How does a nanobody grip a patch of helices covered in long, flexible, often charged side chains? Lysine, arginine and glutamate are comfortable in water, so a binder must satisfy their polar tips while finding enough carbon to lean against. That is the problem posed by this EAL domain, from the class I c-di-GMP phosphodiesterase family of Terrabacteria. All structures and outcomes here are model predictions, and experiments could show different effects on binding.

Target: MSEFLNTAENISVYGFAASDLNKALQNNEFALHYQPQVSAKTGAMVGFEALIRWNHPMFGLIAPGDFIPLAEESGFILQMGDWVVKTACEQIKQWHLRFGKGLKVAVNLSIKQFSDQLLVENIKNALENTGLDPHYLELELTESVTGNMELIMNTVKKLKALGVGISIDDFGRGYSSLYFLKELEIDKLKLDRSFIIDIHKKKDQTIVQSMLLMAKGLKLEVVAEGIETKEQMEIFAKECDYLQGFYICKPLPKREIEKLLRKRVRAS

Starting nanobody: QVQLQESGGGLVQAGGSLRLSCAASGSILSINGITWYRQAPGKQREWVATMLGNGFTDYASSVEGRFTLSRDNAKNTVYLQMNSLKPEDTAVYYCNLEKDGHNYWGQGTQVTVSS

The two are predicted to dock like this:
């Protein structure tokens, strides 16, 4: 009985409740880390993925895998998601003022946020309140199954009307990958990490080439994420538009990113 | 189109305080942001602090906790309150305003901190 009730994939290491997440937001314990994306052709930084972190006063830095599921189950993801979008827009706009325009920021959207009738308006307000041109904001969706494709399609259409970019993350993992391409107005695909890891296998090479041909035909840009080795980088730089991964740069707090941005401005 | 005038600089002893003002010729309600920079003799200009139009503020680590941005919308003025001043804060301080995709600069105001 107890082993079958051990919901291991659902157990938080820390035992957090939803009230802990609300306190964390009120106490400014959340922060964003930023992971650079680079042009595959030039190597130049083109933007960042914003990744939430929890600076817990007792446990230190907590990764999203240990609290995002709780946020989704409890519905707190709506408040957290609004905070992430607002914070990312403020941060990238501040960097535009200091270091010049040109860099984009990508923010992950949970599928649970699509049930929020205020989602589109809150994103519009984040853009307007910061003065950020919408084309510098990209929203990343996973193809995880939710079951309500009509709601997703209508919401994506409204988001595109704001001028933001839309990308599909972890592309190639789910049954509905082709259906997403058929029905959604998207700009970019992010290849699932498993294809990056397994690129030396002939089956995976064939599948990746087919996905790249399809993306080209649909005029979609492609990101290879999870690049961990020089060999992966060299292979995917020939095939994709953008690269991301620890071999290039791990996610960093804002002050470490600012060191990179100062170095970039001086080199130019 | 927009003109900026910095004021409030001067000579002050270490540990003292100054408040710099950046007065704009038009409304600051619709700006993208105001940024303070400083430049010491023989050094590159460095970022000090930024206030976005929505009130978001951020500070260089060398001044965080000592310097505070504020604004008076009725006077179209942004302030930089500088407390616990150090000789290393000696520089010409410049205000930059971004509005409608354009950047406007003031002439600068000298701050000198004696030990």
């Amino acid at each position: 009985m107890s082993e079958f009730l051990n919901t291991a994939e659902n157990i938080s290491v820390y035992g957090f409740a939803a009230s802990d997440l609300n306190k964390a937001l009120q106490n400014n314990e959340f922060a964003l880390h930023y992971q650079p994306q680079v042009s595959a052709k030039t190597g130049a930084m083109v933007g960042f993925e914003a990744l939430i972190r929890w600076n817990h006063p007792m446990f230190g830095l907590i990764a999203p895998g240990d609290f995002i599921p709780l946020a989704e189950e409890s519905g707190f993801i709506l408040q957290m998601g609004d905070w992430v979008v607002k914070t990312a827009c403020e941060q990238i706009k501040q960097w535009h003022l200091r270091f010049g325009k040109g860099l984009k920021v990508a923010v992950n959207l949970s599928i649970k946020q699509f049930s929020d009738q205020l989602l589109v308006e809150n994103i519009k307000n984040a853009l307007e309140n910061t003065g950020l041109d919408p084309h510098y904001l990209e929203l990343e969706l996973t193809e995880s199954v939710t079951g309500n494709m009509e709601l997703i399609m209508n919401t994506v259409k409204k988001l595109k009307a704001l001028g933001v970019g839309i990308s599909i993350d972890d592309f190639g993992r789910g049954y509905s990958s082709l259906y997403f391409l058929k029905e959604l107005e998207i700009d970019k695909l992010k290849l699932d990490r498993s294809f990056i890891i397994d690129i030396h296998k002939k089956k995976d090479q064939t599948i990746v080439q087919s996905m790249l041909l399809m993306a080209k035909g649909l005029k979609l840009e492609v990101v290879a994420e999870g690049i961990e080795t020089k060999e992966q980088m060299e292979i995917f730089a020939k095939e994709c538009d953008y690269l991301q991964g620890f071999y290039i740069c791990k996610p960093l707090p804002k002050r470490e990113i600012e060191k990179l941005l100062r170095k970039r401005v001086r080199a130019s | 189109q927009v003109q900026l005038q910095e004021s409030g600089g001067g000579l002050v002893q270490a540990g003292g305080s100054l408040r710099l003002s950046c007065a704009a010729s038009g409304s600051i309600l619709s700006i993208n942001g105001i940024t303070w920079y400083r430049q010491a003799p023989g050094k590159q200009r460095e970022w000090v602090a930024t206030m976005l139009g929505n009130g978001f503020t951020d500070y260089a680590s060398s001044v965080e906790g000592r310097f505070t941005l504020s604004r008076d919308n009725a006077k179209n003025t942004v302030y930089l309150q500088m407390n616990s001043l150090k000789p290393e804060d000696t520089a010409v301080y410049y205000c930059n305003l971004e509005k409608d995709g354009h950047n406007y600069w003031g002439q600068g105001t000298q701050v000198t901190v004696s030990s």

Numbering is sequential along each chain, with no antibody scheme. Initially, the binder's CDR2 lies across target Glu90, Lys93 and Gln94, its Asp58 pairs with target Lys254 and Arg255, and its CDR3 residue Glu98 pairs with target Lys93 and Lys101. Each step makes substitutions in the binder and is compared with the template, the best design so far.

What does threonine in place of Asn103 do in CDR3?

Result: The variant is far superior by the score and becomes the template. Neither residue keeps a steady contact with the target, so the contacts leave the gain unexplained.

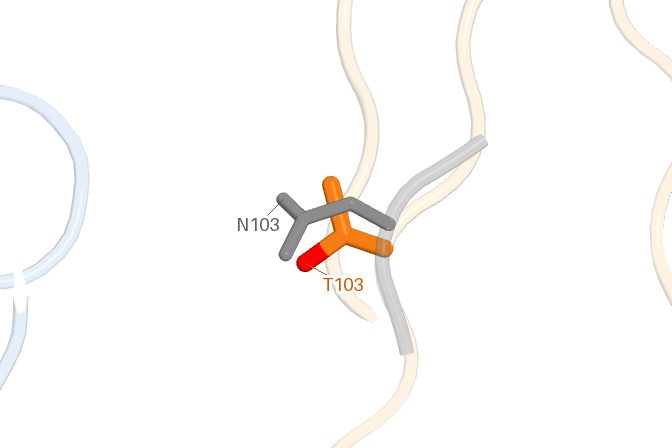
Threonine in place of Asn103, with no target residue close enough to draw; close-ups show old side chains gray, new ones orange and target residues blue. Here and below, any dashes link polar atoms that lie close in one sampled model; the description keeps to bonds found in a majority of the models.

How does CDR2 respond to leucine in place of Phe56 and asparagine in place of Asp58?

Result: By the score, the pair is far inferior. Phe56 rests against target Glu90 and Gln94, while Asp58 forms its two salt bridges and a hydrogen bond to Gln94. With both ring and charge gone, the model cannot place the binder reliably. Either loss could be responsible.

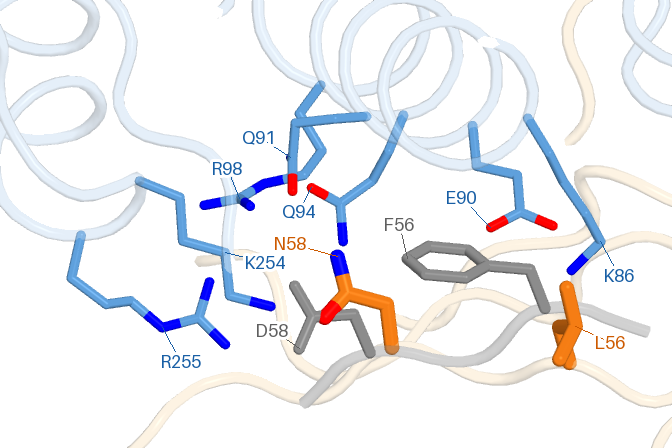
Leucine in place of Phe56 and asparagine in place of Asp58, overlaid on the earlier pose near target Glu90, Gln94, Lys254 and Arg255.

What about alanine in place of Gly33, in CDR1?

Result: It is inferior by the score, and by a wide margin. Both residues only graze target Leu97, but other contacts rearrange. Binder Asn32 and Trp47 gain packing, while Thr50 loses its contact with target Gln94, and Asp58 and Tyr59 lose hydrogen bonds to target Gln94 and Arg255. Even a methyl group may disturb how the loops sit.

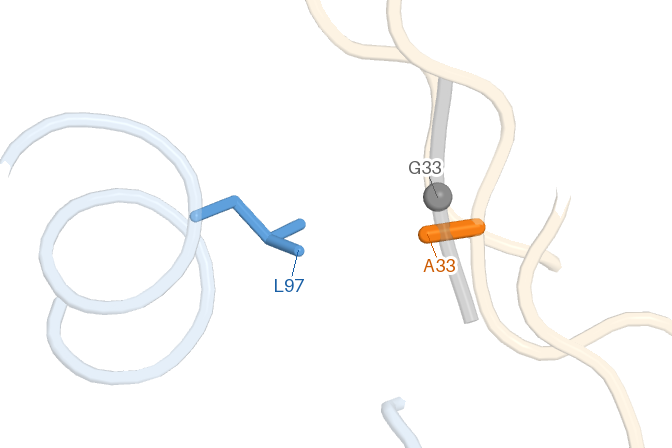
Alanine in place of Gly33, beside target Leu97.

Does valine in place of Ile31, also in CDR1, matter?

Result: The two designs are about level by the score, and the template stays. Neither side chain touches the target consistently, so the missing carbon probably costs little.

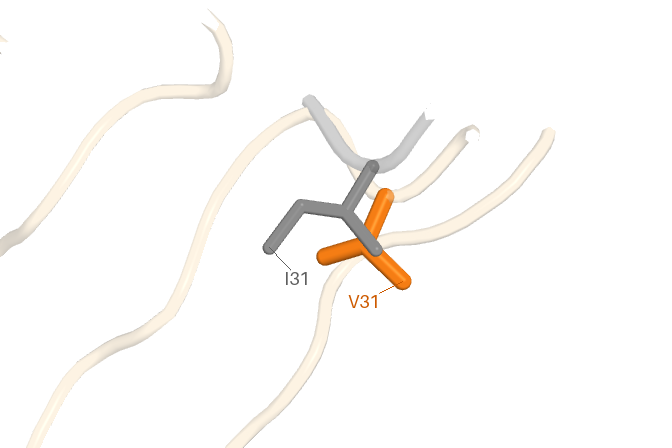
Valine in place of Ile31, with no target residue close enough to draw.

What comes of tyrosine in place of Phe56?

Result: This is roughly a tie by the score, so phenylalanine remains. The ring still leans on target Glu90 but no longer on Gln94, and the added hydroxyl finds no partner on the target.

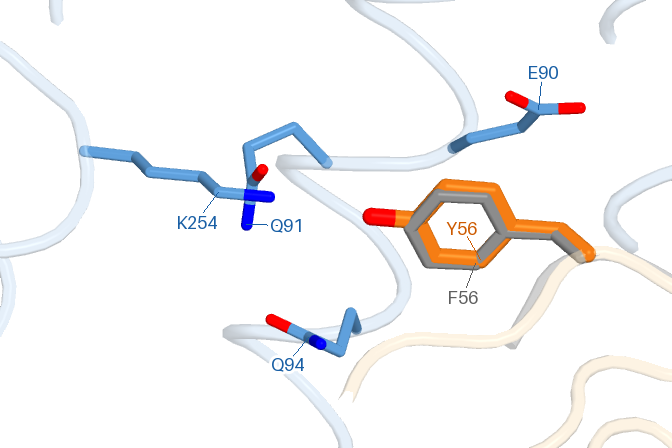
Tyrosine in place of Phe56, among target Glu90, Gln91, Gln94 and Lys254.

How does serine in place of Asn54 fare in CDR2?

Result: Superior by the score, it enters the template. Both residues hydrogen-bond to target Glu90, sit against target Asn129 and bond to it backbone to backbone. Serine may simply do the same job with less bulk.

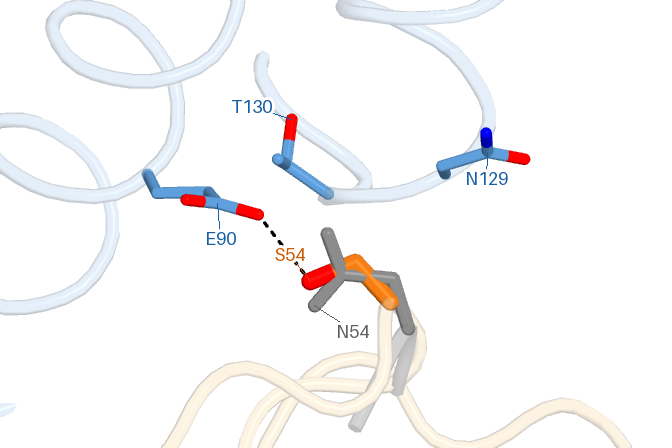
Serine in place of Asn54, near target Glu90, Asn129 and Thr130.

What happens with valine in place of Leu52 together with tyrosine in place of Phe56?

Result: The combination is superior by the score, and both substitutions carry forward. Leucine touches target Glu90 and Lys93, whereas valine nestles against Lys93, Gln94 and Thr130. Tyrosine keeps both of phenylalanine's contacts and adds hydrogen bonds to target Gln91 and Lys254. Binder Thr50 and Ser54 gain packing, though Asp58 lets go of target Gln94. Tyrosine alone made little difference on an earlier template, so the smaller neighbors may help it settle, but the credit belongs to the pair.

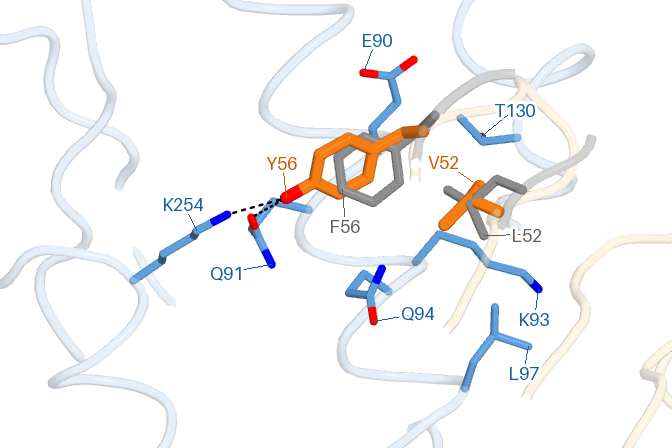
Valine in place of Leu52 and tyrosine in place of Phe56, with target Glu90, Gln91, Lys93, Gln94, Thr130 and Lys254.

What is the effect of isoleucine in place of Gly33?

Result: The design is far inferior by the score. Glycine just brushes target Leu97, and with isoleucine no dependable binding arrangement emerges. Taken with alanine, this suggests the position needs glycine's small size or backbone freedom.

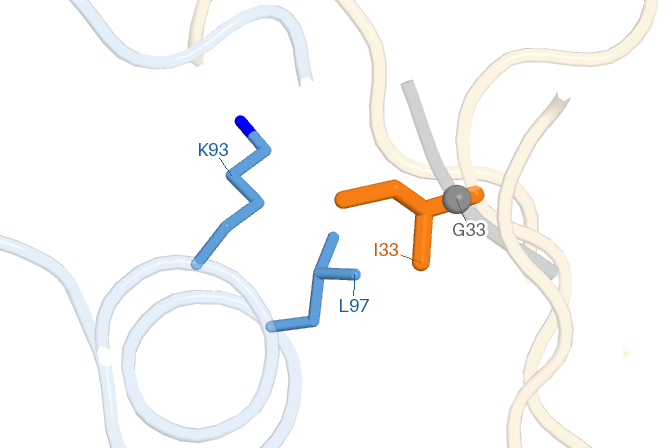
Isoleucine in place of Gly33, overlaid on the earlier pose beside target Lys93 and Leu97.

And glutamate in place of Tyr56, with isoleucine in place of Tyr59?

Result: Together they are greatly inferior by the score, and the binder's placement becomes uncertain. Glutamate removes a well-connected ring and would put negative charge near target Glu90, while Tyr59 makes only a glancing contact with target Arg255. Position 56 is the likelier cause, but this step cannot separate them.

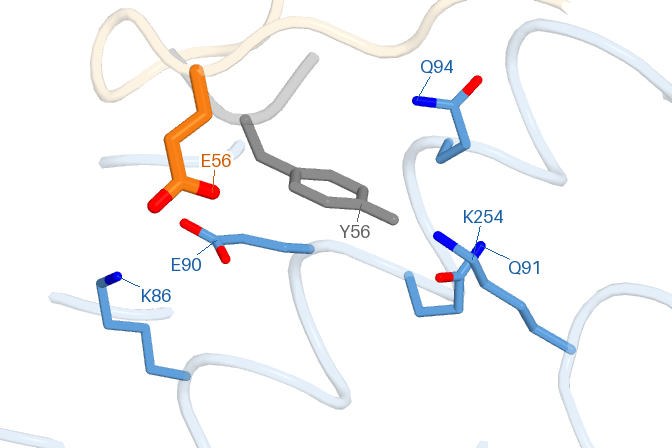
Glutamate in place of Tyr56, overlaid on the earlier pose near target Glu90, Gln91, Gln94 and Lys254.

What does isoleucine in place of Thr50 do in CDR2?

Result: By the score it is markedly inferior. Both residues press against target Gln94 and Leu97, but the binder shifts, and its Tyr56 loses the hydrogen bond to target Gln91 and the packing on Gln94. The extra bulk may nudge the ring out of position.

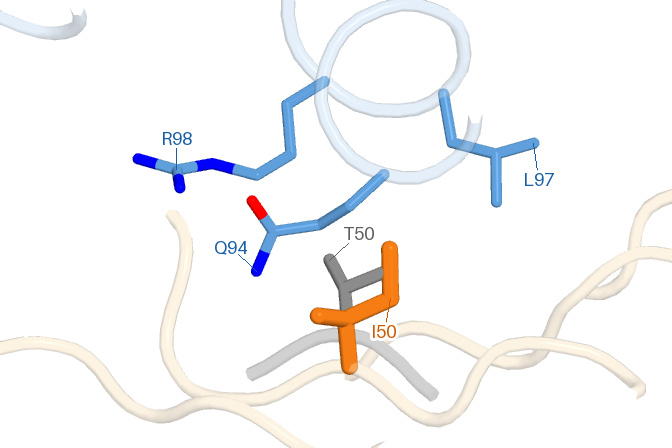
Isoleucine in place of Thr50, beside target Gln94, Leu97 and Arg98.

How about leucine in place of Gly101, in CDR3?

Result: This variant comes out far inferior by the score. Each residue merely skims the target's Lys101, so the contacts offer no explanation. The loop may rely on glycine to turn.

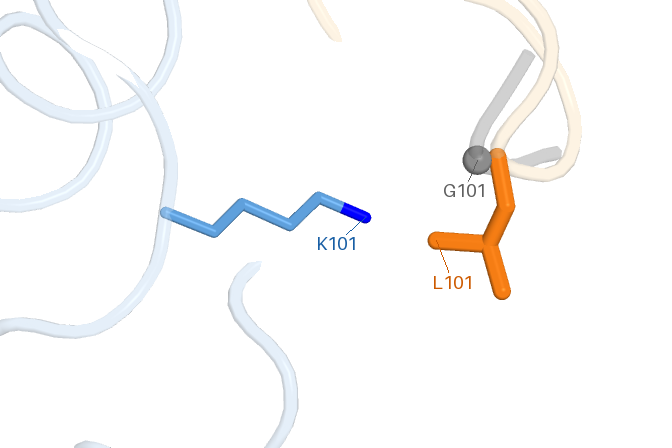
Leucine in place of binder Gly101, near target Lys101.

What follows from asparagine in place of Val52?

Result: It is far inferior by the score. Valine fits against target Lys93, Gln94 and Thr130, whereas asparagine leaves the model unsure where the binder goes. Since leucine is also accommodated, this spot probably wants a nonpolar group against the carbon parts of those side chains.

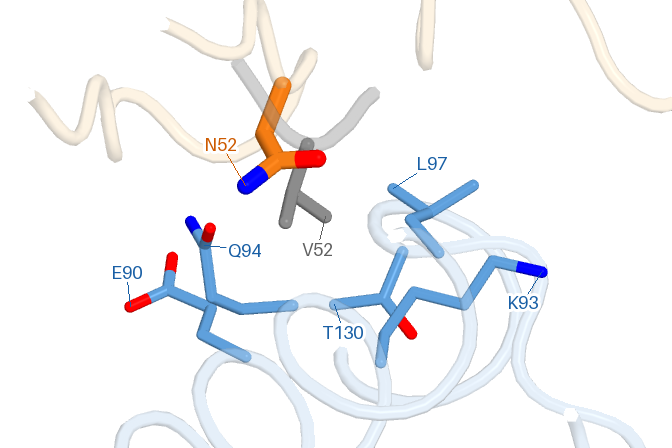
Asparagine in place of Val52, overlaid on the earlier pose near target Lys93, Gln94 and Thr130.

What does asparagine in place of Ser54 do on this template?

Result: The reversal is inferior by the score, and heavily so. The contacts with target Glu90 and Asn129 persist, yet the binder moves. This agrees with the earlier preference for serine and suggests that size matters here.

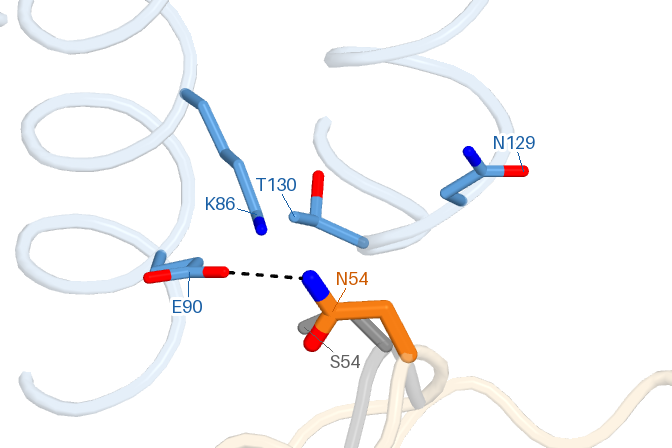
Asparagine in place of Ser54, near target Glu90, Asn129 and Thr130.

How does glutamine in place of Asp58 compare?

Result: The design is far inferior by the score. Aspartate bridges to target Lys254 and Arg255, despite the like charge of nearby Glu258. Neutral glutamine loses both bridges and only grazes target Leu252. The binder shifts, and its Val52 leaves target Thr130, suggesting that the charge anchors the loop.

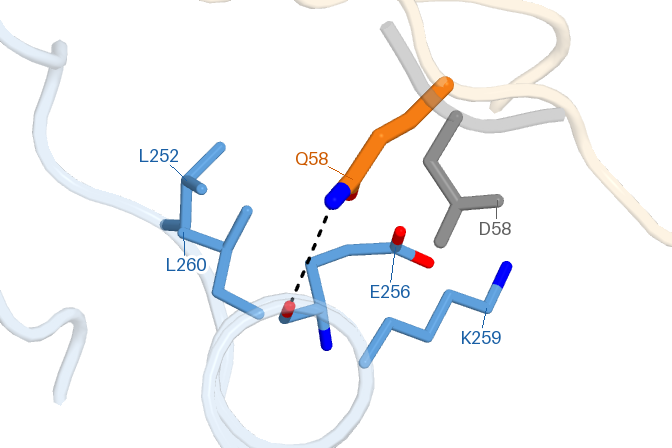
Glutamine in place of Asp58, with the old binder overlaid on the new pose near target Leu252, Glu256, Lys259 and Leu260.

The best design carries Val52, Ser54, Tyr56 and Thr103. It is far superior to the start by the score, with a confidently predicted interface.

Final nanobody: QVQLQESGGGLVQAGGSLRLSCAASGSILSINGITWYRQAPGKQREWVATMVGSGYTDYASSVEGRFTLSRDNAKNTVYLQMNSLKPEDTAVYYCNLEKDGHTYWGQGTQVTVSS

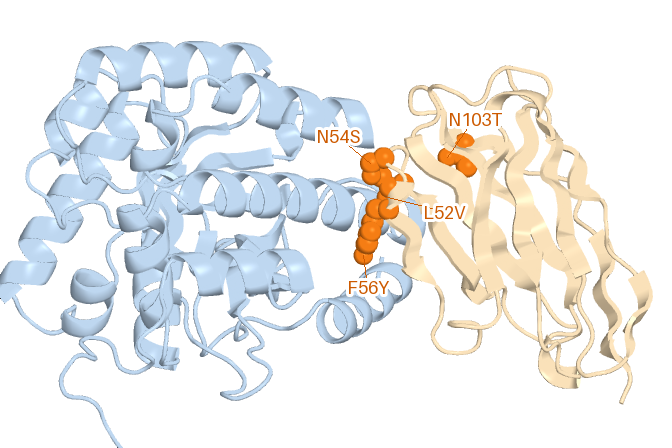
The final complex, with the target pale blue, the binder pale orange and side chains that differ from the start as orange spheres.

The predictions favor a compact CDR2 carrying the interface. It needs a small threonine at 50 against target Gln94 and Leu97, a nonpolar valine at 52 against Lys93 and Thr130, and a short hydrogen-bonding serine at 54 beside Glu90 and Asn129. In that setting, tyrosine at 56 reaches target Gln91 and Lys254, and aspartate at 58 pairs with Lys254 and Arg255. Binder Trp47 against target Arg98 and binder Glu98 against target Lys93 contribute too, though neither is varied. Threonine is favored at binder position 103 for reasons the contacts do not reveal. Avoid replacing binder Gly33 or Gly101, adding bulk at 50 or 54, putting an amide at 52, or removing the charge at 58.